Biochemist: The target is the core shell protein Gag P30 domain-containing protein from Chiloscyllium punctatum: MVILGIKEAAPRSQNFVKSFEVRQEKDETPSAFLKRLKEATRKYSGMDPDNPLAEGLLKVQFVTKSWPDIQKKLQKLDGWSERQMEELLREAQKVYVKRED

The starting nanobody, numbered sequentially along its chain, is: QVQLQESGGGLVQAGGSLRLSCAASGTLGSLNIMGWYRQAPGKEREFVAAIFNFGVRTYADSVKGRFTISRDNAKNTVYLQMNSLKPEDTAVYYCAVLSINVERLTAGFYWGQGTQVTVSS

Computed backbone of the complex, before any changes:
Amino acid sequence: MVILGIKEAAPRSQNFVKSFEVRQEKDETPSAFLKRLKEATRKYSGMDPDNPLAEGLLKVQFVTKSWPDIQKKLQKLDGWSERQMEELLREAQKVYVKRED
Amino acid sequence: QVQLQESGGGLVQAGGSLRLSCAASGTLGSLNIMGWYRQAPGKEREFVAAIFNFGVRTYADSVKGRFTISRDNAKNTVYLQMNSLKPEDTAVYYCAVLSINVERLTAGFYWGQGTQVTVSS
């Protein structure tokens, strides 16, 4: 593949979609889930997770692949697409800790 | 296949503004990201800004507050409004599209031919 001098800017095409198979496990904390998403992004796309494009992709994956209760909360946030990842993580953690049995 | 048609580059004085446009032809995947990269002489191509079809926007730190990315989903067209331009913004600007078909598990990354932006003192 010839990419015009940008090794971290573009994902590898077919391998990259495997990162979208990562889903949060029920007992997995939101922070641990985000870490796994970052690792999958690096493994399957070759992008640095701190790359701004990778950050946008991670936000979409975090919101859409979280466990259903967290996903529901995050998708109901007004303008979640404009919020920072740190805020989304904080909201997810609120749902996680309030699961008290 | 996706083809990209860029427009809007040119010569402008420092402090001025330009608006770049890029229209994508063809069908984009259910998850698609349109954006801009730039390459100055002697430097590597660097990310500028991107916008997802879901509305997520991301910017390089060097352009935050000065550049605004937007898109018209009906026309598959992305725009980059560049304000408060500096000589350091001089570069060839490339439109880029990442198209992901989540149903077929395929992806494509497409580049435009580039448009020159020159900011003079």
């Amino acid at each position: 593949m010839v990419i015009l001098g940008i090794k971290e800017a573009a994902p590898r095409s077919q391998n990259f979609v495997k990162s979208f198979e990562v889903r949060q496990e029920k007992d997995e904390t939101p922070s641990a889930f985000l870490k796994r998403l970052k690792e999958a992004t690096r493994k399957y796309s070759g992008m640095d997770p701190d790359n701004p494009l990778a950050e946008g992709l991670l936000k979409v994956q975090f919101v859409t692949k979280s466990w259903p209760d967290i996903q529901k909360k995050l998708q109901k946030l007004d303008g979640w697409s404009e919020r920072q990842m740190e805020e989304l993580l904080r909201e997810a953690q609120k749902v996680y800790v309030k699961r008290e049995d | 296949q996706v083809q990209l048609q860029e427009s809007g580059g040119g010569l402008v004085q420092a402090g001025g503004s330009l608006r770049l446009s890029c229209a994508a032809s063809g069908t984009l995947g259910s998850l698609n990201i349109m954006g801009w990269y730039r390459q100055a002489p002697g430097k590597e191509r660097e990310f500028v800004a991107a916008i997802f079809n879901f509305g997520v926007r991301t910017y390089a730190d060097s352009v935050k507050g000065r550049f605004t990315i937007s898109r018209d989903n009906a026309k598959n067209t992305v725009y980059l409004q560049m304000n408060s331009l500096k000589p350091e913004d001089t570069a060839v600007y490339y439109c880029a599209v990442l198209s992901i078909n989540v149903e077929r598990l395929t992806a494509g990354f497409y580049w435009g031919q580039g448009t020159q932006v020159t900011v003079s003192s």

Structural biologist: Every structure and every effect on binding here is computed rather than measured.

Biochemist: The first mutant is p.Ala107Pro, in CDR3. The parent has no reliable pose on the target, so Ala107 has no known partner. Is this predicted to strengthen or weaken binding?

Structural biologist: It's predicted to weaken it, and the pose stays uncertain. Proline restricts the backbone and removes an amide hydrogen, which this loop may tolerate poorly.

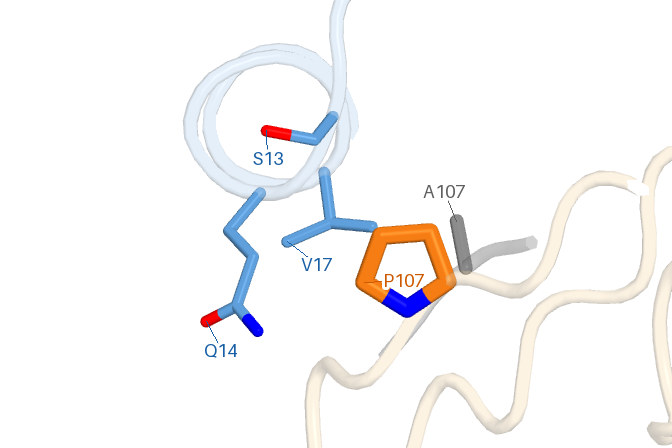
The p.Ala107Pro substitution with target Ser13, Gln14 and Val17; in close-ups the old side chain is gray, the new one orange and the target's residues blue. The close-ups each come from a single predicted structure, whose polar contacts are dashed; the discussion ignores those that don't recur across predictions.

Biochemist: Assume p.Phe54Gly/p.Phe109Ile were introduced, in CDR2 and CDR3. Neither phenylalanine has defined contacts. Is binding predicted to drop?

Structural biologist: Yes, it's predicted to drop, again without a settled pose. Two aromatic rings go at once, so I can't blame either substitution alone.

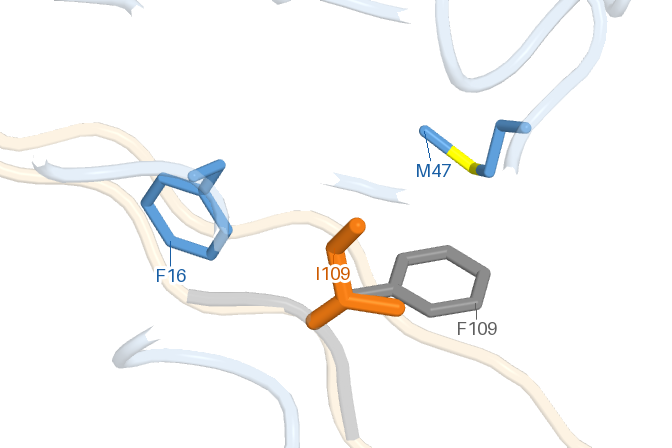
The p.Phe109Ile substitution with target Phe16 and Met47, the old binder laid onto the new pose.

Biochemist: Phe52, in CDR2, can't be placed against the target either. Does p.Phe52Leu make the modelled binder stickier?

Structural biologist: No, less sticky in the prediction, and still not reliably docked. Leucine is hydrophobic too, so the ring's size or flatness may matter.

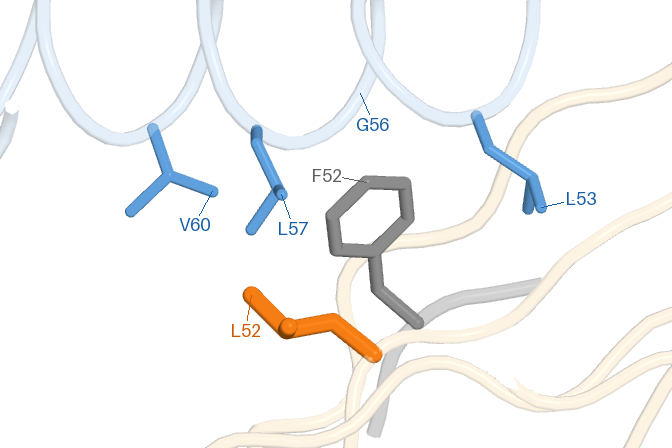
The p.Phe52Leu substitution with target Leu53, Gly56, Leu57 and Val60.

Biochemist: Evaluate p.Phe52Trp, at that same unplaced residue: better binder, worse or equivalent?

Structural biologist: A worse binder, as predicted, with no trustworthy contacts. Aromatic character alone apparently isn't enough, and the larger ring may fit poorly.

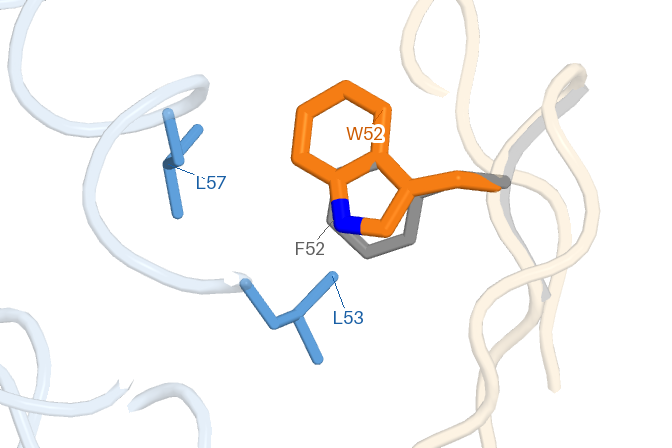
The p.Phe52Trp substitution with target Leu53 and Leu57, the old binder laid onto the new pose.

Biochemist: Ala50, at the start of CDR2, has no assigned contacts. What impact does p.Ala50Ser have on computed binding strength?

Structural biologist: Computed strength decreases. Serine adds a hydroxyl, which can be costly if buried without a partner, but the pose is too uncertain to check that.

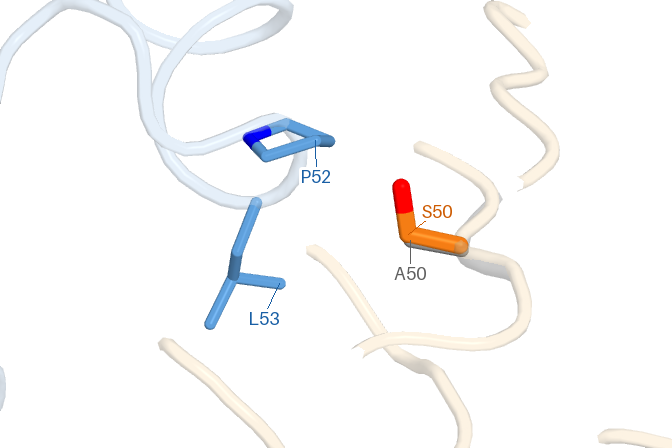
The p.Ala50Ser substitution with target Pro52 and Leu53, the old binder laid onto the new pose.

Biochemist: Back to the binder's Phe52, its partners still unknown. True or false: with p.Phe52Met, it's predicted to bind less well than the parent.

Structural biologist: True, it's predicted to bind less well, and no clear pose emerges. Branched, larger and flexible replacements all fall short, suggesting a preference for phenylalanine's shape.

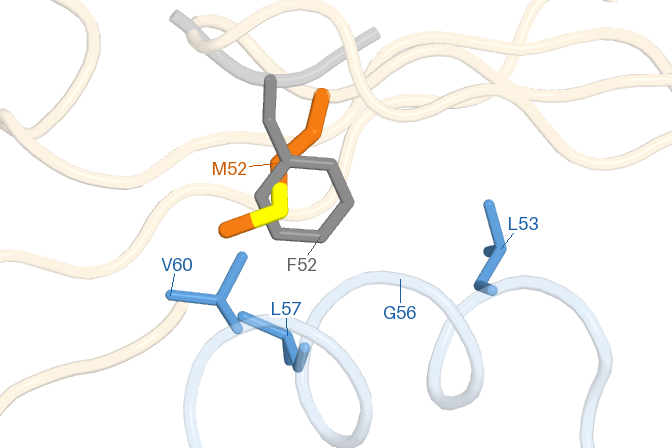
The p.Phe52Met substitution with target Leu53, Gly56, Leu57 and Val60.

Biochemist: The mutant p.Gly29Ser/p.Leu105Asn changes CDR1 and CDR3, at residues without established contacts. Is it predicted to strengthen or weaken binding?

Structural biologist: Neither; predicted binding stays about the same, and the parent is kept. The pose remains unresolved. Both polar replacements may be tolerated, or their effects may cancel.

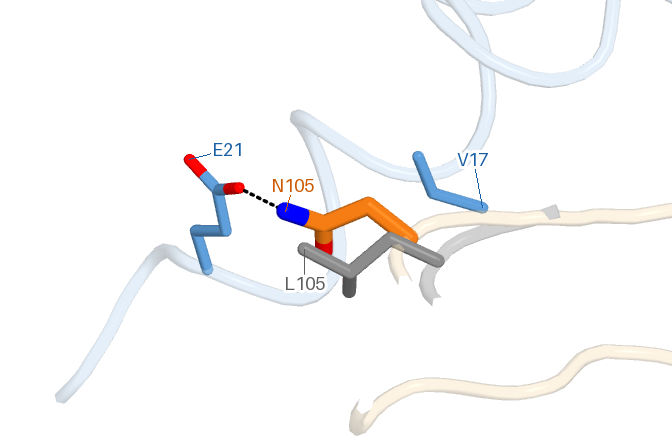
The p.Leu105Asn substitution with target Val17 and Glu21.

Biochemist: Assume p.Gly55Val were introduced in CDR2, where the glycine has no known target neighbour. Is binding predicted to drop?

Structural biologist: Yes, it's predicted to drop, with the docking still uncertain. Glycine allows backbone angles that valine resists, so the loop may need that freedom.

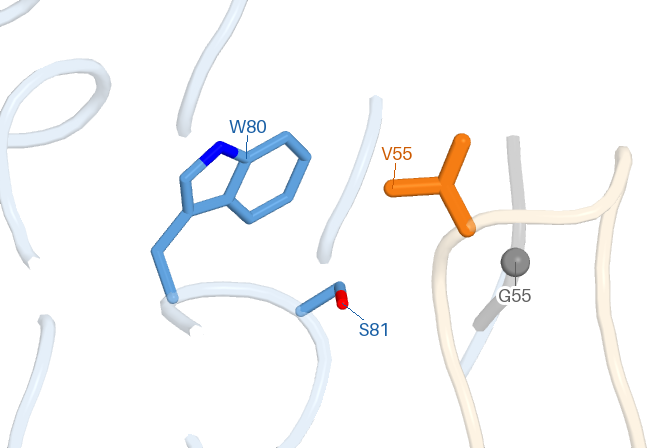
The p.Gly55Val substitution with target Trp80 and Ser81.

Biochemist: Tyr59, at the end of CDR2, also lacks defined contacts. Does p.Tyr59His make the modelled binder stickier?

Structural biologist: No, it's predicted to be less sticky. Histidine is a smaller, more polar ring, but I have no dependable contacts to explain the loss.

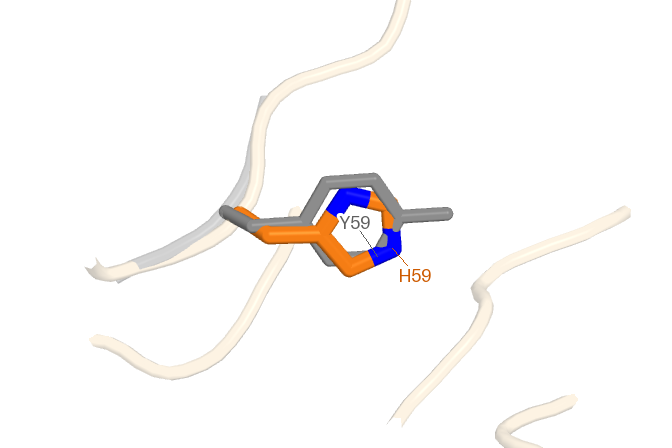
The p.Tyr59His substitution, the old binder laid onto the new pose, with no target residue close enough to draw.

Biochemist: Evaluate p.Val56Ala, at another CDR2 residue with no assigned partner: better, worse or equivalent?

Structural biologist: A worse binder by prediction, and still without a firm pose. Removing two methyl groups may give up useful hydrophobic surface.

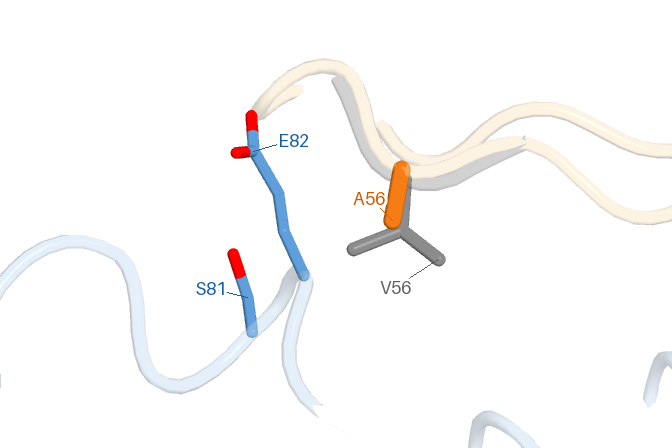
The p.Val56Ala substitution with target Ser81 and Glu82, the old binder laid onto the new pose.

Biochemist: What about p.Leu105Thr, on its own? That CDR3 leucine's contacts are still undefined. How does predicted binding strength respond?

Structural biologist: It's essentially unaffected, so the parent stays. Two polar replacements now seem tolerated here, though that says little while the binder has no clear pose.

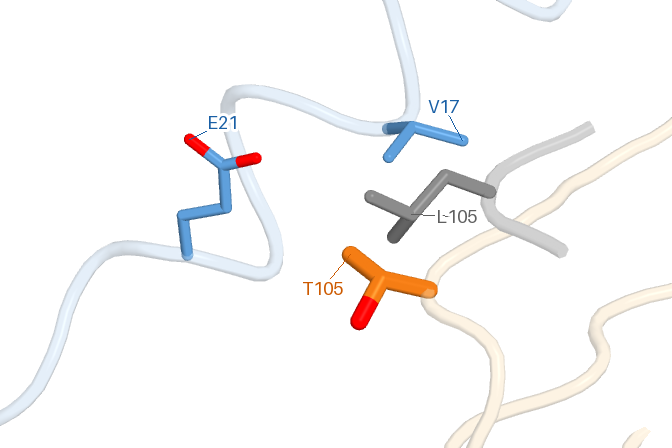
The p.Leu105Thr substitution with target Val17 and Glu21.

Biochemist: Ile33, in CDR1, has no reliable contacts. True or false: with p.Ile33Leu, predicted binding falls below the parent's.

Structural biologist: False; it's predicted to bind better, and this mutant becomes the parent. A credible pose now appears, with Leu33 resting against the target's Leu53, on a helix. Leucine is the same size as isoleucine but branches farther from the backbone, which probably suits that hydrophobic surface better.

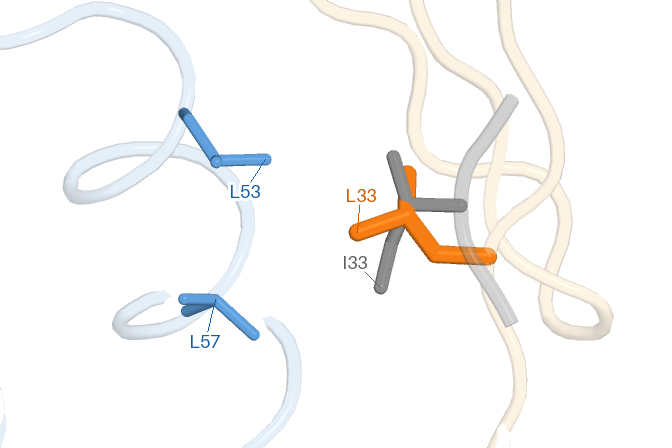
The p.Ile33Leu substitution with target Leu53 and Leu57.

Biochemist: In this parent, Tyr59 grazes the target's Pro52, and Leu98 in CDR3 lies against the target's Phe16. Is p.Tyr59His/p.Leu98Ile predicted to strengthen or weaken binding?

Structural biologist: It's predicted to weaken it greatly, and the reliable pose is lost. Isoleucine's branching might spoil the fit against Phe16, but His59 was already unfavorable alone in the starting design, so I can't apportion the damage.

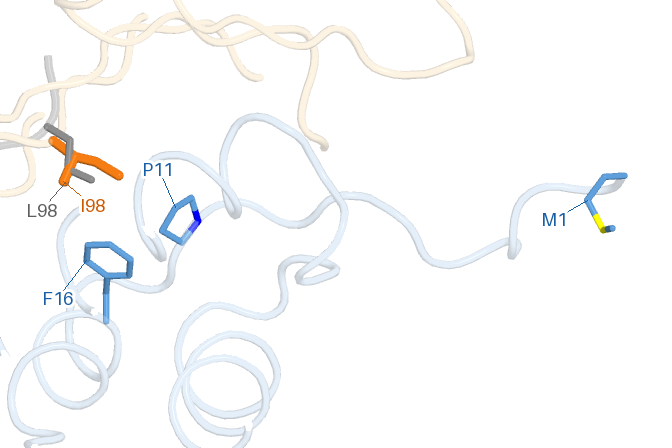
The p.Leu98Ile substitution with target Met1, Pro11 and Phe16.

Biochemist: The binder's Phe54 sits against target Val60, Thr64 and Trp80. Assume p.Phe54Leu were introduced. Is binding predicted to drop?

Structural biologist: No, it's predicted to rise by a large margin, and this becomes the parent. Of those partners, Leu54 keeps only Trp80, so added contact here isn't the explanation. Perhaps the smaller side chain lets CDR2 settle more comfortably while still offering the tryptophan a hydrophobic surface.

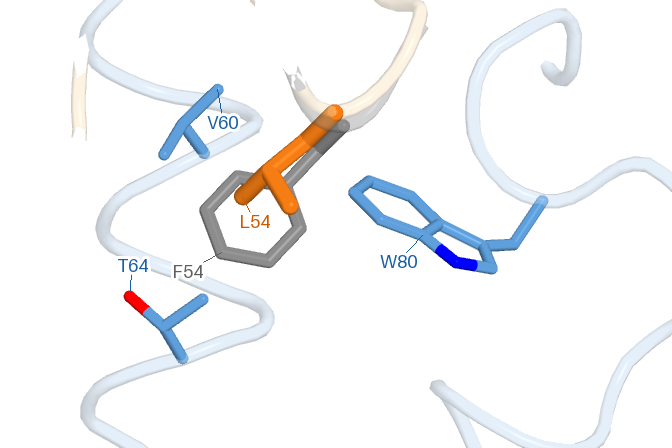
The p.Phe54Leu substitution with target Val60, Thr64 and Trp80.

Biochemist: Tyr59 still only brushes the target's Pro52. Does p.Tyr59Arg make the modelled binder stickier?

Structural biologist: No, about equally sticky in the prediction, so the parent stays. Arg59 brushes the same proline, while framework Phe47 loses its contact with target Leu53. Position 59 seems peripheral, although that doesn't explain why histidine fared poorly.

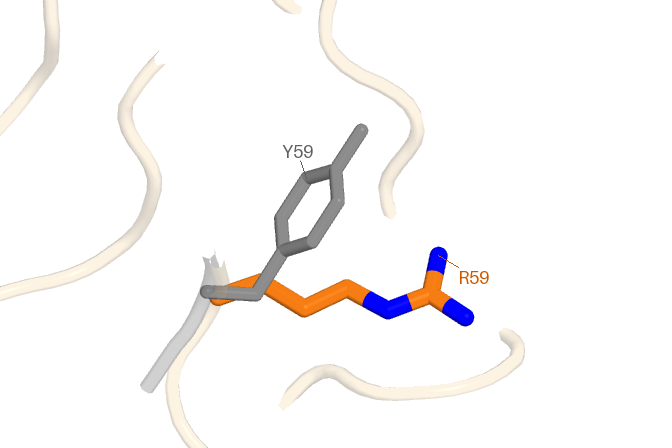
The p.Tyr59Arg substitution, with no target residue close enough to draw.

Biochemist: Val102, in CDR3, makes only glancing contact with the target's Phe20. Evaluate p.Val102Met: better, worse or equivalent?

Structural biologist: Equivalent in predicted binding, and it isn't carried forward. The longer methionine does pack against Phe20, but the cost of ordering a flexible side chain may offset that gain.

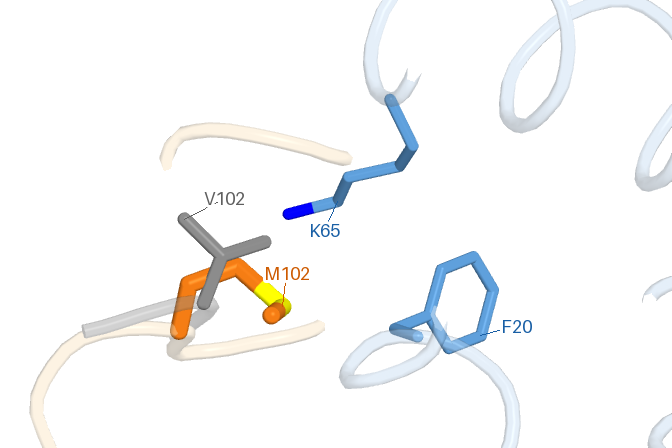
The p.Val102Met substitution with target Phe20 and Lys65.

Biochemist: Thr58, in CDR2, leans on the target's Pro52 and hydrogen-bonds to its backbone, while Phe109 just reaches the target's Pro11. What does p.Thr58Ser/p.Phe109Ser do to computed binding strength?

Structural biologist: Computed strength increases, and this is the new parent. Ser58 keeps the hydrogen bond without the packing, and Ser109 has no stable target contact. Elsewhere, framework Tyr37 now meets target Leu4. Trimming bulk may let the binder seat differently, but neither substitution can take the credit alone.

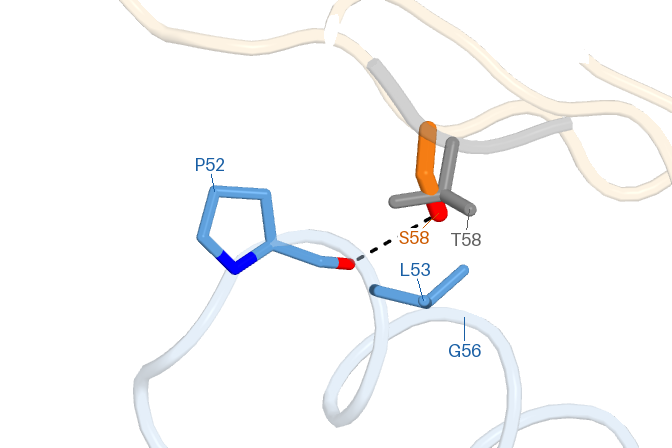
The p.Thr58Ser substitution with target Pro52, Leu53 and Gly56.

Biochemist: The binder's Phe52 now covers target Gly56, Leu57 and Val60, and Ala107 skims target Val17. True or false: with p.Phe52His/p.Ala107Thr, predicted binding falls below the parent's.

Structural biologist: True, it's predicted to bind less well. Thr107 gains a hydrogen bond to target Glu8, but His52 keeps only Val60, and the binder's Leu31 loses its own contact with that valine. A polar ring probably suits this nonpolar patch poorly, in line with the other replacements of Phe52, though the two substitutions aren't separated here.

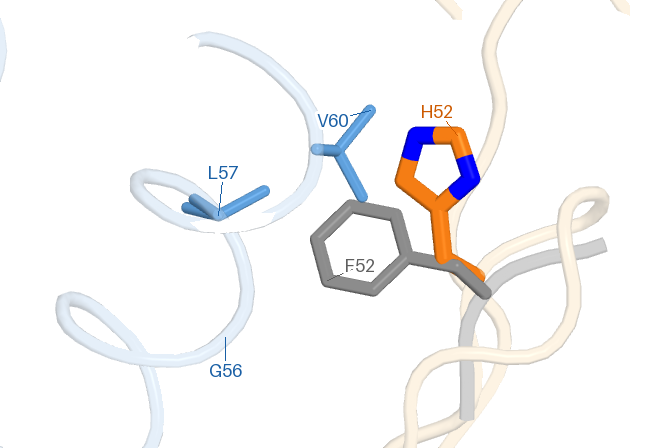
The p.Phe52His substitution with target Gly56, Leu57 and Val60.

Biochemist: Which design comes out best overall?

Structural biologist: The one carrying p.Ile33Leu/p.Phe54Leu/p.Thr58Ser/p.Phe109Ser. It's predicted to bind far better than the start, with moderate confidence in the modelled interface. Its sequence is: QVQLQESGGGLVQAGGSLRLSCAASGTLGSLNLMGWYRQAPGKEREFVAAIFNLGVRSYADSVKGRFTISRDNAKNTVYLQMNSLKPEDTAVYYCAVLSINVERLTAGSYWGQGTQVTVSS

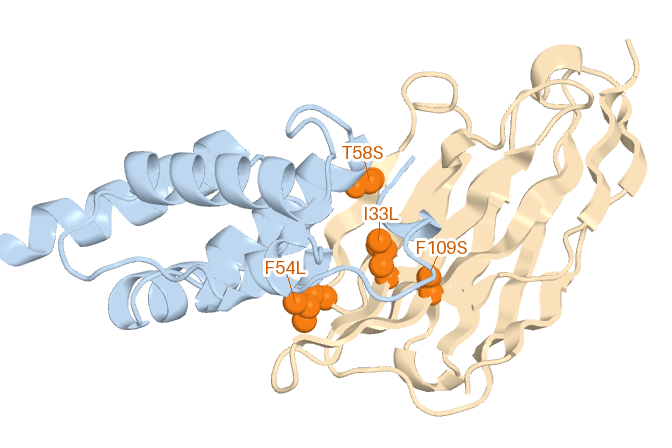
The whole final complex, with the target pale blue, the binder pale orange and the side chains that differ from the start as orange spheres.

Biochemist: So what does this target want from a binder?

Structural biologist: The predictions favor well-fitted hydrophobic side chains against its helices. In CDR2, Phe52 lies over target Gly56, Leu57 and Val60, and Leu54 meets target Trp80. Val56 contacts target Gly56, Lys59, Val60, Trp80 and Ser81. In CDR1, Leu33 touches target Leu4 and Leu53, while Leu31 reaches target Phe20 and Val60. Framework Tyr37 and Phe47 add packing on target Leu4 and Leu53, respectively.

CDR3 supplies aliphatic side chains: Ala96 on target Leu4, Leu98 on target Ile3, Leu4 and Phe16, and Ile100 on target Phe16 and Phe20. Leu105 lies on target Val17, Phe20 and Glu21, although it tolerated polar replacements before the pose settled. Two polar links complete the interface, a salt bridge from Arg57 to target Glu82 and a hydrogen bond from Ser58 to the backbone of target Pro52. Several of these positions were never varied, so their roles rest on the modelled structure alone.

Biochemist: And what should a designer avoid?

Structural biologist: The predictions argue against replacing the binder's Phe52, and against pairing His59 with Ile98. More tentatively, since these come from uncertain poses, they disfavor serine at binder position 50, valine at 55, alanine at 56, histidine alone at 59 and proline at 107. Nor do they reward contact for its own sake: methionine at 102 adds packing with no predicted benefit, whereas the large predicted gain comes from the smaller leucine at 54.